Student: What surface does this nanobody cover on its target, the BRCT domain of Halorhodospira halophila DNA ligase?

Target sequence: ESVSSLAGRAFVVTGTLETMTRDEAKAAIEACGGRVTGSVSRKTDYLVAGADAGSKLNKARELGVEVVNESGLRELLAGAGA

Starting nanobody: QVQLQESGGGLVQAGGSLRLSCAASGTISSIFFMGWYRQAPGKEREFVATISSGGRTYYADSVKGRFTISRDNAKNTVYLQMNSLKPEDTAVYYCAVLDGRYILTIYWGQGTQVTVSS

Modelled complex:
């Protein structure tokens, strides 16, 4: 069992990603056991921030939610598939 | 490149069962997950189930206990056994493959129609 599984982890995806659509990012996260929600809360584990992320980025910083970019998301997904 | 071929869709009465298959072919060096997504008319595509190369499974809450995903790694084929079907399961079902180590590429099938009549 991989300890890098995304099971039980909540994600919000915002902004424009470079190499995948937001729907593709959602599908990949879900395939690895994660959940994708539309708004940032204290229960959010990661905000995946693309270009022009806007107010959700500010909210994540306010609530202490970990922020990753597209490269960080790919690292999380790669670990979950190892 | 990866090509996906779904089969097994059709029309079935509520309470019935169907088994979907999806065979992956082409250059497949490392597959993280194979799985199923579905899209009903006028709705966004939604997650149904996935299975990892090691056999770990994840299911949407709406299908837990009714659907079972399995795979045959030697054939690069994933199966979805759908029992106790309901009209709300009616959708086009898409096979998906996540391939790659650091750059995830999602390959999608063309879809197979599942229609559950009351």

Tutor: Mainly an alanine-rich helix, through target E24, A27, A28, E30, A31 and C32, along with the adjoining G33 and, near the C-terminus, A78 and G81. Numbering is sequential along each chain, with no antibody scheme. All structures and binding outcomes here are computed predictions rather than measurements.

Student: The first design changes the binder by F to N at position 33 and L to A at position 98. F33, in CDR1, rests on target A31 and C32, and L98, in CDR3, on target A28. What happens to the bound state?

Tutor: It is predicted to be greatly destabilised, and no reliable pose emerges. Both mutations remove nonpolar bulk that probably covers the helix's small side chains, though their effects can't be separated.

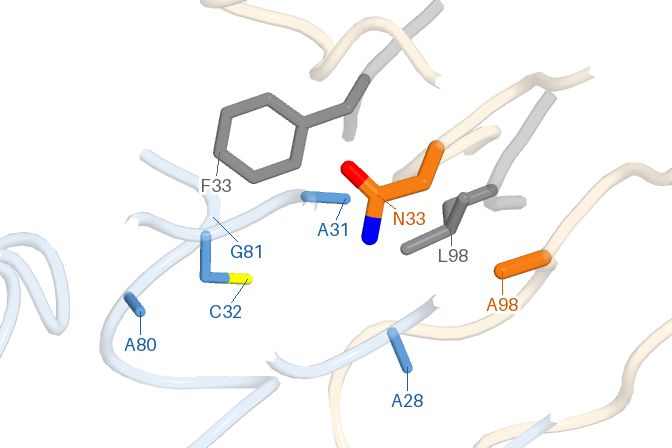
Binder F to N at position 33 and L to A at position 98 near target A28, A31 and C32, with old side chains gray, new ones orange and target residues blue. In every panel, a dashed line is a polar contact in that particular model; the discussion ignores those that don't recur across predictions.

Student: Take Y to V at position 58 with L to Y at position 104. Y58, in CDR2, lies against target C32 and G33, while L104, in CDR3, grazes target A28, R74 and L77. Does affinity beat the starting design's?

Tutor: No, predicted affinity is far poorer, with no dependable pose. Valine may be too short, or tyrosine may fit badly.

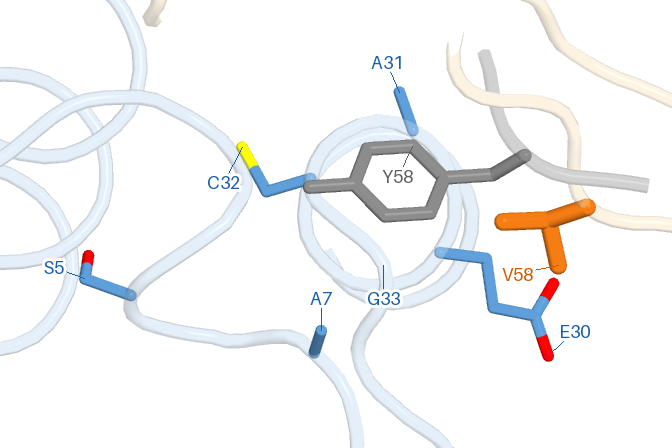
Y to V at position 58, near target C32 and G33.

Student: Tell me whether Y to D at position 58 alone, replacing that ring over target C32 and G33, affects binding.

Tutor: It seems to: modelled binding weakens sharply, and the binder finds no convincing placement. A short, charged side chain is presumably a poor cover for that uncharged patch, especially near target E30.

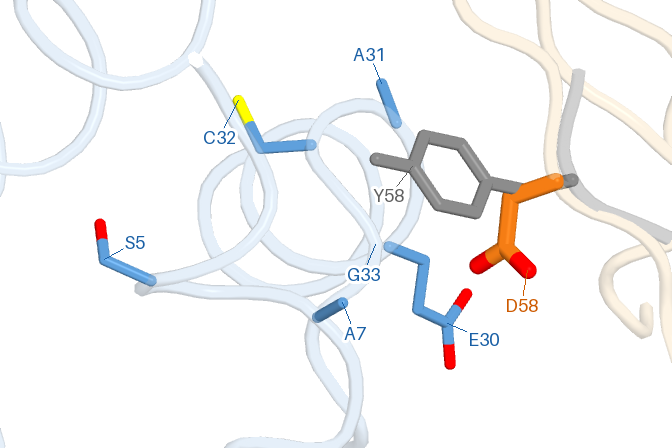
Y to D at position 58, near target E30, C32 and G33.

Student: Do F to L at position 32 and R to F at position 101 compromise binding? F32, in CDR1, touches target A78 and G81; R101, in CDR3, has no lasting contact.

Tutor: No, predicted binding stays about the same. L32 keeps target G81 and F101 makes no lasting contact, while binder F33 gains target A80 and binder I103 gains target R74. Gains may offset losses, and the starting design remains the current lead.

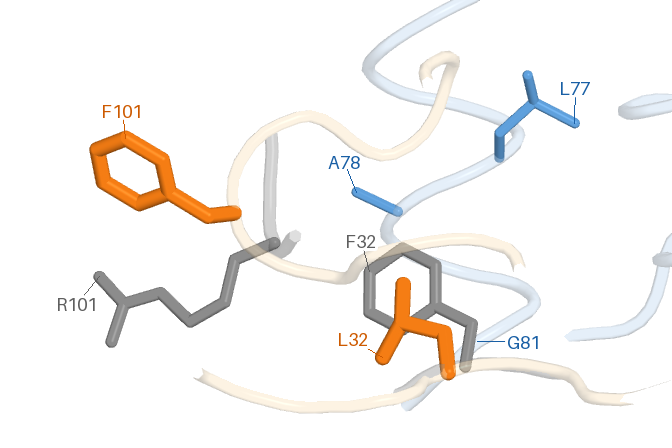
F to L at position 32 and R to F at position 101, with target A78 and G81.

Student: How does T to S at position 105 with I to L at position 106 compare? Both are in CDR3, where T105 has no steady partner and I106 meets target E24 and A28.

Tutor: It outperforms the start in the predictions and becomes the current lead. S105 also has no steady partner, and L106 sits against target A27. Leucine's different branching may suit the helix, but neither mutation is isolated.

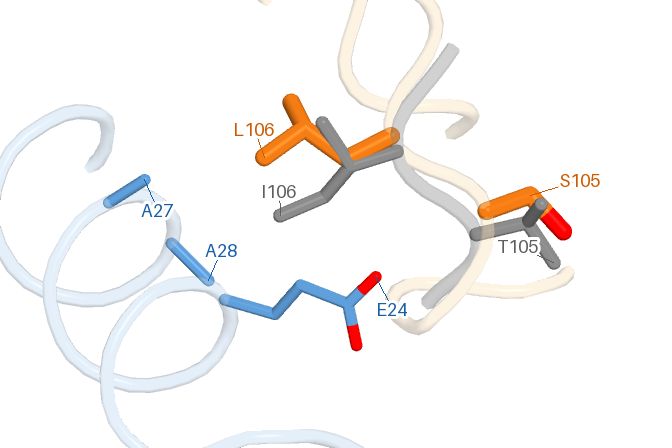
T to S at position 105 and I to L at position 106, with target E24, A27 and A28.

Student: In this lead, F32 only brushes target A82, and Y58 covers target A31, C32 and G33. Do F to W at position 32 and Y to M at position 58 make a better or worse binder?

Tutor: A much worse one, as modelled, with no trustworthy pose. Given the earlier losses at 58, I suspect flexible methionine can't replace the flat ring.

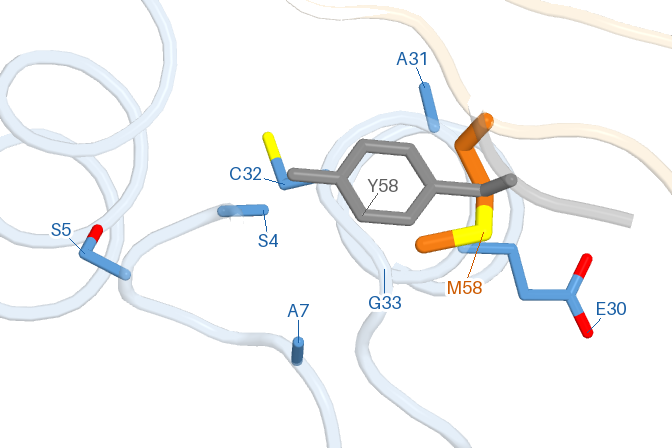
Y to M at position 58, near target A31, C32 and G33.

Student: Now pair F to W at position 32 with I to Y at position 103. F32 has that light touch on target A82, and I103, in CDR3, holds nothing steadily. How does the bound state respond?

Tutor: It is predicted to be stabilised, and both mutations enter the current lead. W32 lies on target L77 and hydrogen-bonds to the target's G81 backbone, while Y103 meets target T19. Binder S52, R56 and Y58 gain hydrogen bonds to the target's C-terminal backbone, and R56 loses one to target S4. Tryptophan's broad ring and NH donor plausibly help, and its acceptance here further implicates M58 in the previous design.

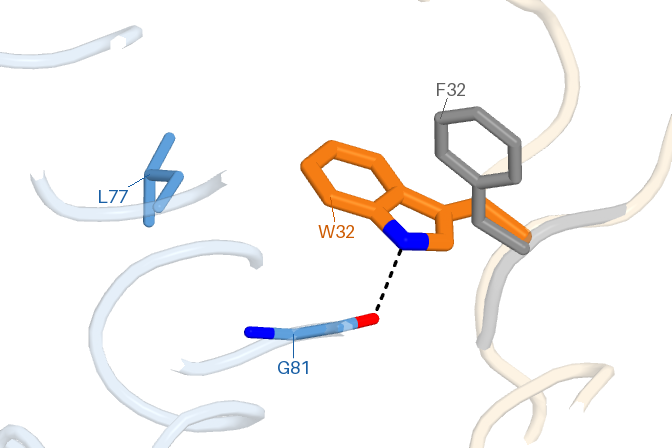
F to W at position 32 with target L77 and G81, the old binder overlaid on the new pose.

Student: L104 now touches target M20 and shares a backbone hydrogen bond with target T19. Does L to F at position 104 give better affinity?

Tutor: Yes, better predicted affinity, so F104 joins the current lead. Its ring contacts target M20, E24, A28 and L77, apparently filling a largely nonpolar space between two helices. Binder Y102 and Y103 gain target R74, and binder W32 settles onto target G81. The design improves despite losing the three hydrogen bonds just gained in CDR2.

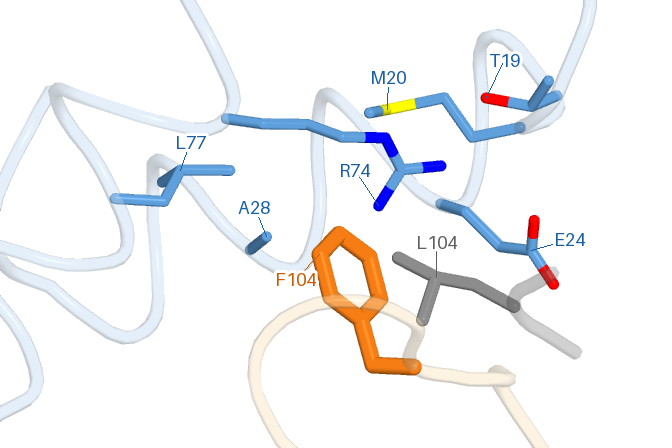
L to F at position 104, among target M20, E24, A28 and L77.

Student: In CDR2, T50 touches target A31, while Y58 covers target S5, A31, C32 and G33 and hydrogen-bonds to S5. Do T to E at position 50 and Y to D at position 58 affect binding?

Tutor: They seem to: computed binding weakens greatly, leaving no reliable pose. D58 was already damaging alone, so this says little about E50.

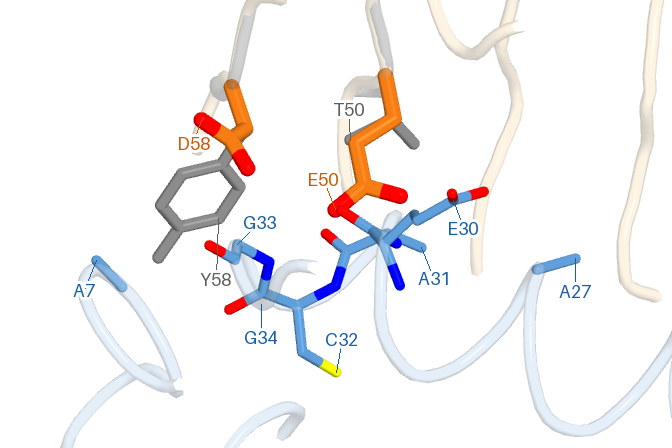
T to E at position 50 and Y to D at position 58, overlaid on the earlier pose near target E30, A31 and C32.

Student: L106 rests against target D23, E24 and A27, and its backbone hydrogen-bonds to E24. Does L to F at position 106 compromise binding?

Tutor: Yes, severely, in the prediction. F106 touches target A27 and A28 instead. Binder W32 trades target L77 and its G81 hydrogen bond for A78, and binder Y37 swaps its bond to target E30 for the A27 backbone. The rigid ring probably nudges the whole interface out of position.

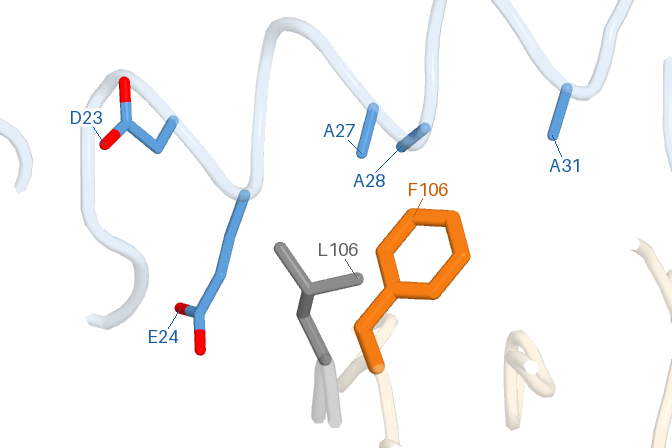
L to F at position 106, near target D23, E24, A27 and A28.

Student: How does R to G at position 101 with L to G at position 106 compare with the current lead? R101 now hydrogen-bonds to the target's G81 backbone, and L106 holds target D23, E24 and A27.

Tutor: It falls far short in predicted affinity and has no credible pose. Two contacting side chains vanish, and the glycines may also loosen CDR3.

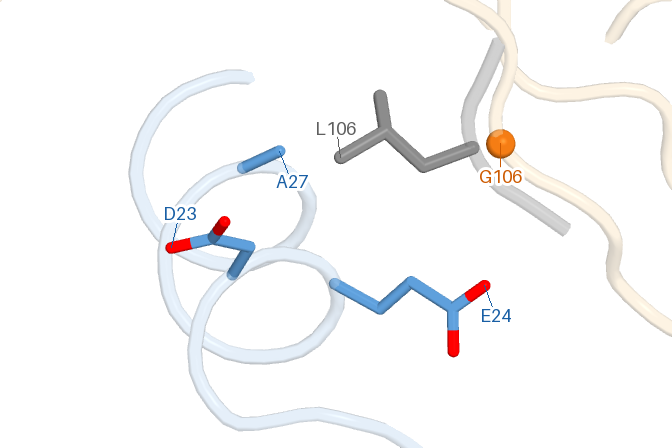
L to G at position 106, overlaid on the earlier pose near target D23, E24 and A27.

Student: Y102, in CDR3, lies against target R74 and bonds to it through its own backbone; F104 meets target M20, E24, A28 and L77. Is the binder better or worse with Y to F at position 102 and F to T at position 104?

Tutor: Much worse, by prediction. The pose shifts, F102 has no stable contact, and T104 only skims target R74. Threonine is likely too small for the space between the helices, though both mutations could contribute.

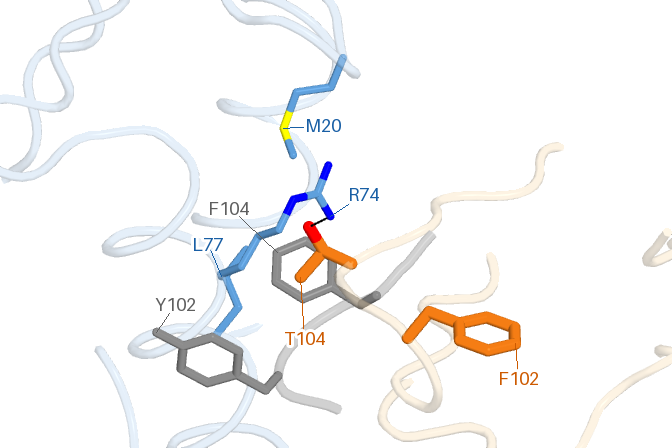
Y to F at position 102 and F to T at position 104 with target M20, R74 and L77, the old binder overlaid on the new pose.

Student: What do R to Q at position 101 and Y to D at position 103 do to the bound state? R101 bonds to the target's G81 backbone, and Y103 leans on target R74.

Tutor: The modelled complex is strongly destabilised. Q101 has no steady partner, and D103 hardly reaches target T19 and R74. An acid near arginine sounds attractive, but it evidently doesn't make up for the lost ring and hydrogen bond.

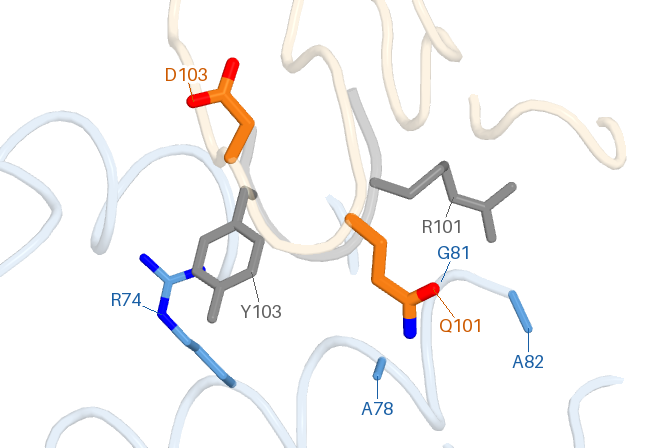
R to Q at position 101 and Y to D at position 103, near target R74 and G81.

Student: Do Y to R at position 103 and L to A at position 106 raise affinity? The old residues contact target R74 and target D23, E24 and A27, respectively.

Tutor: No, expected affinity is far poorer. R103 only grazes target E18, T19 and R74. A106 retains the backbone bond to target E24 but loses leucine's packing. Charge repulsion from target R74 and the lost bulk could both matter.

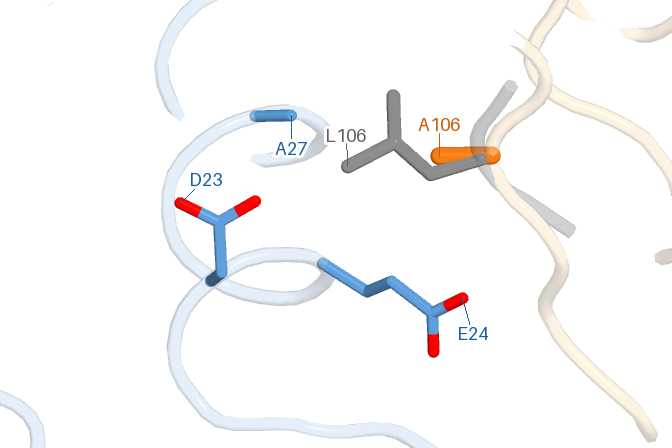
L to A at position 106, near target D23, E24 and A27.

Student: W32 contacts target L77 and G81 and bonds to the G81 backbone. Does reverting it, W to F at position 32, affect binding?

Tutor: It seems to: predicted binding weakens greatly. F32 touches target A28, C32 and G81 but has neither the L77 contact nor the hydrogen bond, and neighbouring contacts rearrange. This isolates tryptophan's value in the current lead, probably from both its size and its NH.

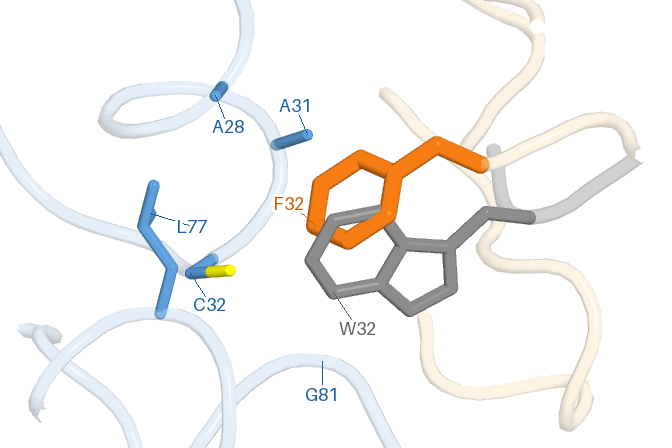
W to F at position 32, among target A28, C32, L77 and G81.

Student: Y103 leans on target R74, and F104 sits among target M20, E24, A28 and L77. Do Y to F at position 103 and F to Y at position 104 compromise binding?

Tutor: Yes, heavily, as computed. F103 scarcely touches target R74, and Y104 keeps only target L77. The space around 104 may not accommodate a hydroxyl, although removing the one at 103 could also hurt.

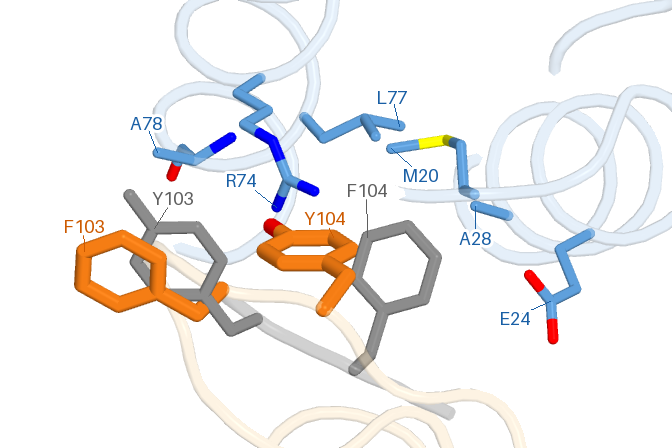
Y to F at position 103 and F to Y at position 104, near target M20, R74 and L77.

Student: How does R to K at position 101 with Y to F at position 102 compare? R101 bonds to the target's G81 backbone, and Y102 holds target R74.

Tutor: It falls short in predicted affinity, though less drastically. F102 preserves both the packing and the backbone bond to target R74, whereas K101 merely brushes target G81 and A82. That suggests arginine's reach and hydrogen bonding count for more than charge alone.

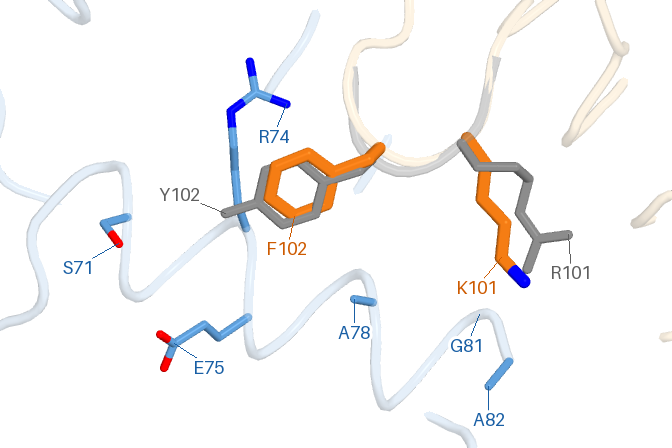
R to K at position 101 and Y to F at position 102, near target R74, G81 and A82.

Student: Y58 bonds to target S5 and covers target S5, A31, C32 and G33. Does Y to I at position 58 make a better or worse binder?

Tutor: A far worse one, in the predictions. I58 keeps only target C32 and G33, and binder W32 and Y37 lose their bonds to target G81 and E30. Nonpolar character seems insufficient without tyrosine's long, flat ring and hydroxyl.

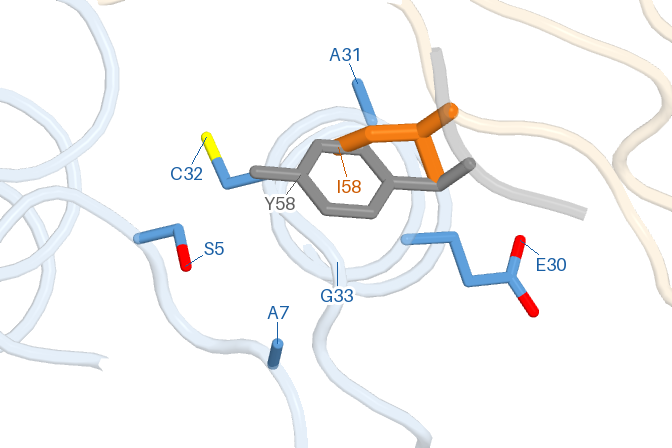
Y to I at position 58, near target S5, A31, C32 and G33.

Student: L98 covers target A27 and A28, and Y102 holds target R74. How do L to M at position 98 and Y to H at position 102 affect the bound state?

Tutor: They are predicted to destabilise it greatly. M98 keeps only target A28, H102 makes no lasting contact, and binder F104 loses target M20 and E24. CDR3 may be seated less well, but the contacts don't reveal which mutation is responsible.

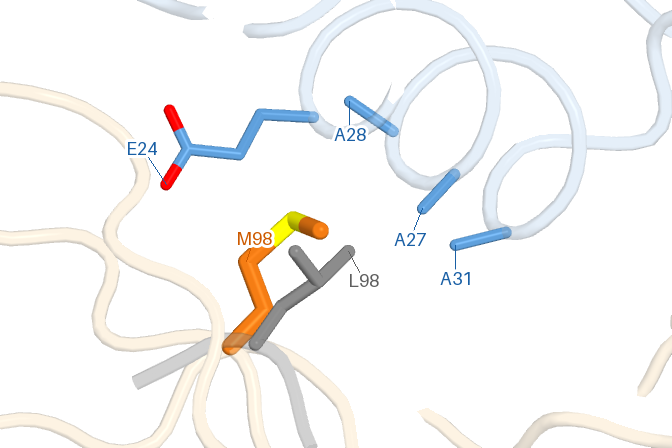
L to M at position 98, near target A27 and A28.

Student: Which design is best overall?

Tutor: The one combining binder W32, Y103, F104, S105 and L106. It is predicted to bind far better than the start, with moderate confidence in its interface.

Final sequence: QVQLQESGGGLVQAGGSLRLSCAASGTISSIWFMGWYRQAPGKEREFVATISSGGRTYYADSVKGRFTISRDNAKNTVYLQMNSLKPEDTAVYYCAVLDGRYYFSLYWGQGTQVTVSS

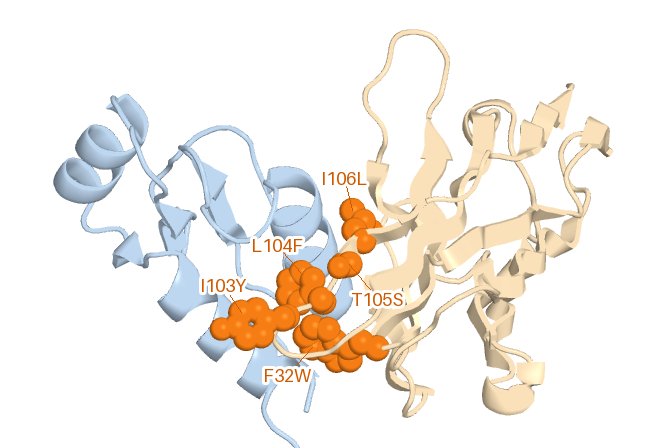
The final complex, with the target pale blue, the binder pale orange and side chains that differ from the start as orange spheres.

Student: What does this target want from a binder?

Tutor: The predictions favor closely fitted nonpolar and aromatic side chains over its alanine-rich helix, with hydrogen bonds around the edges. Single mutations give the firmest support for four binder positions: tryptophan at 32 against target L77 and G81, tyrosine at 58 over target S5 and A31 to G33, phenylalanine at 104 between target M20 and L77, and leucine at 106 along target D23, E24 and A27.

Paired mutations suggest keeping binder F33 and L98 on the helix, R101 reaching the target's G81 backbone, and Y102 and Y103 against target R74. Framework Y37 and F47 meet target E30, but are never varied.

The predictions argue against short or acidic residues at 58, against stripping side chains from CDR3, and against adding bulk indiscriminately, since a phenylalanine that suits 104 is costly at 106.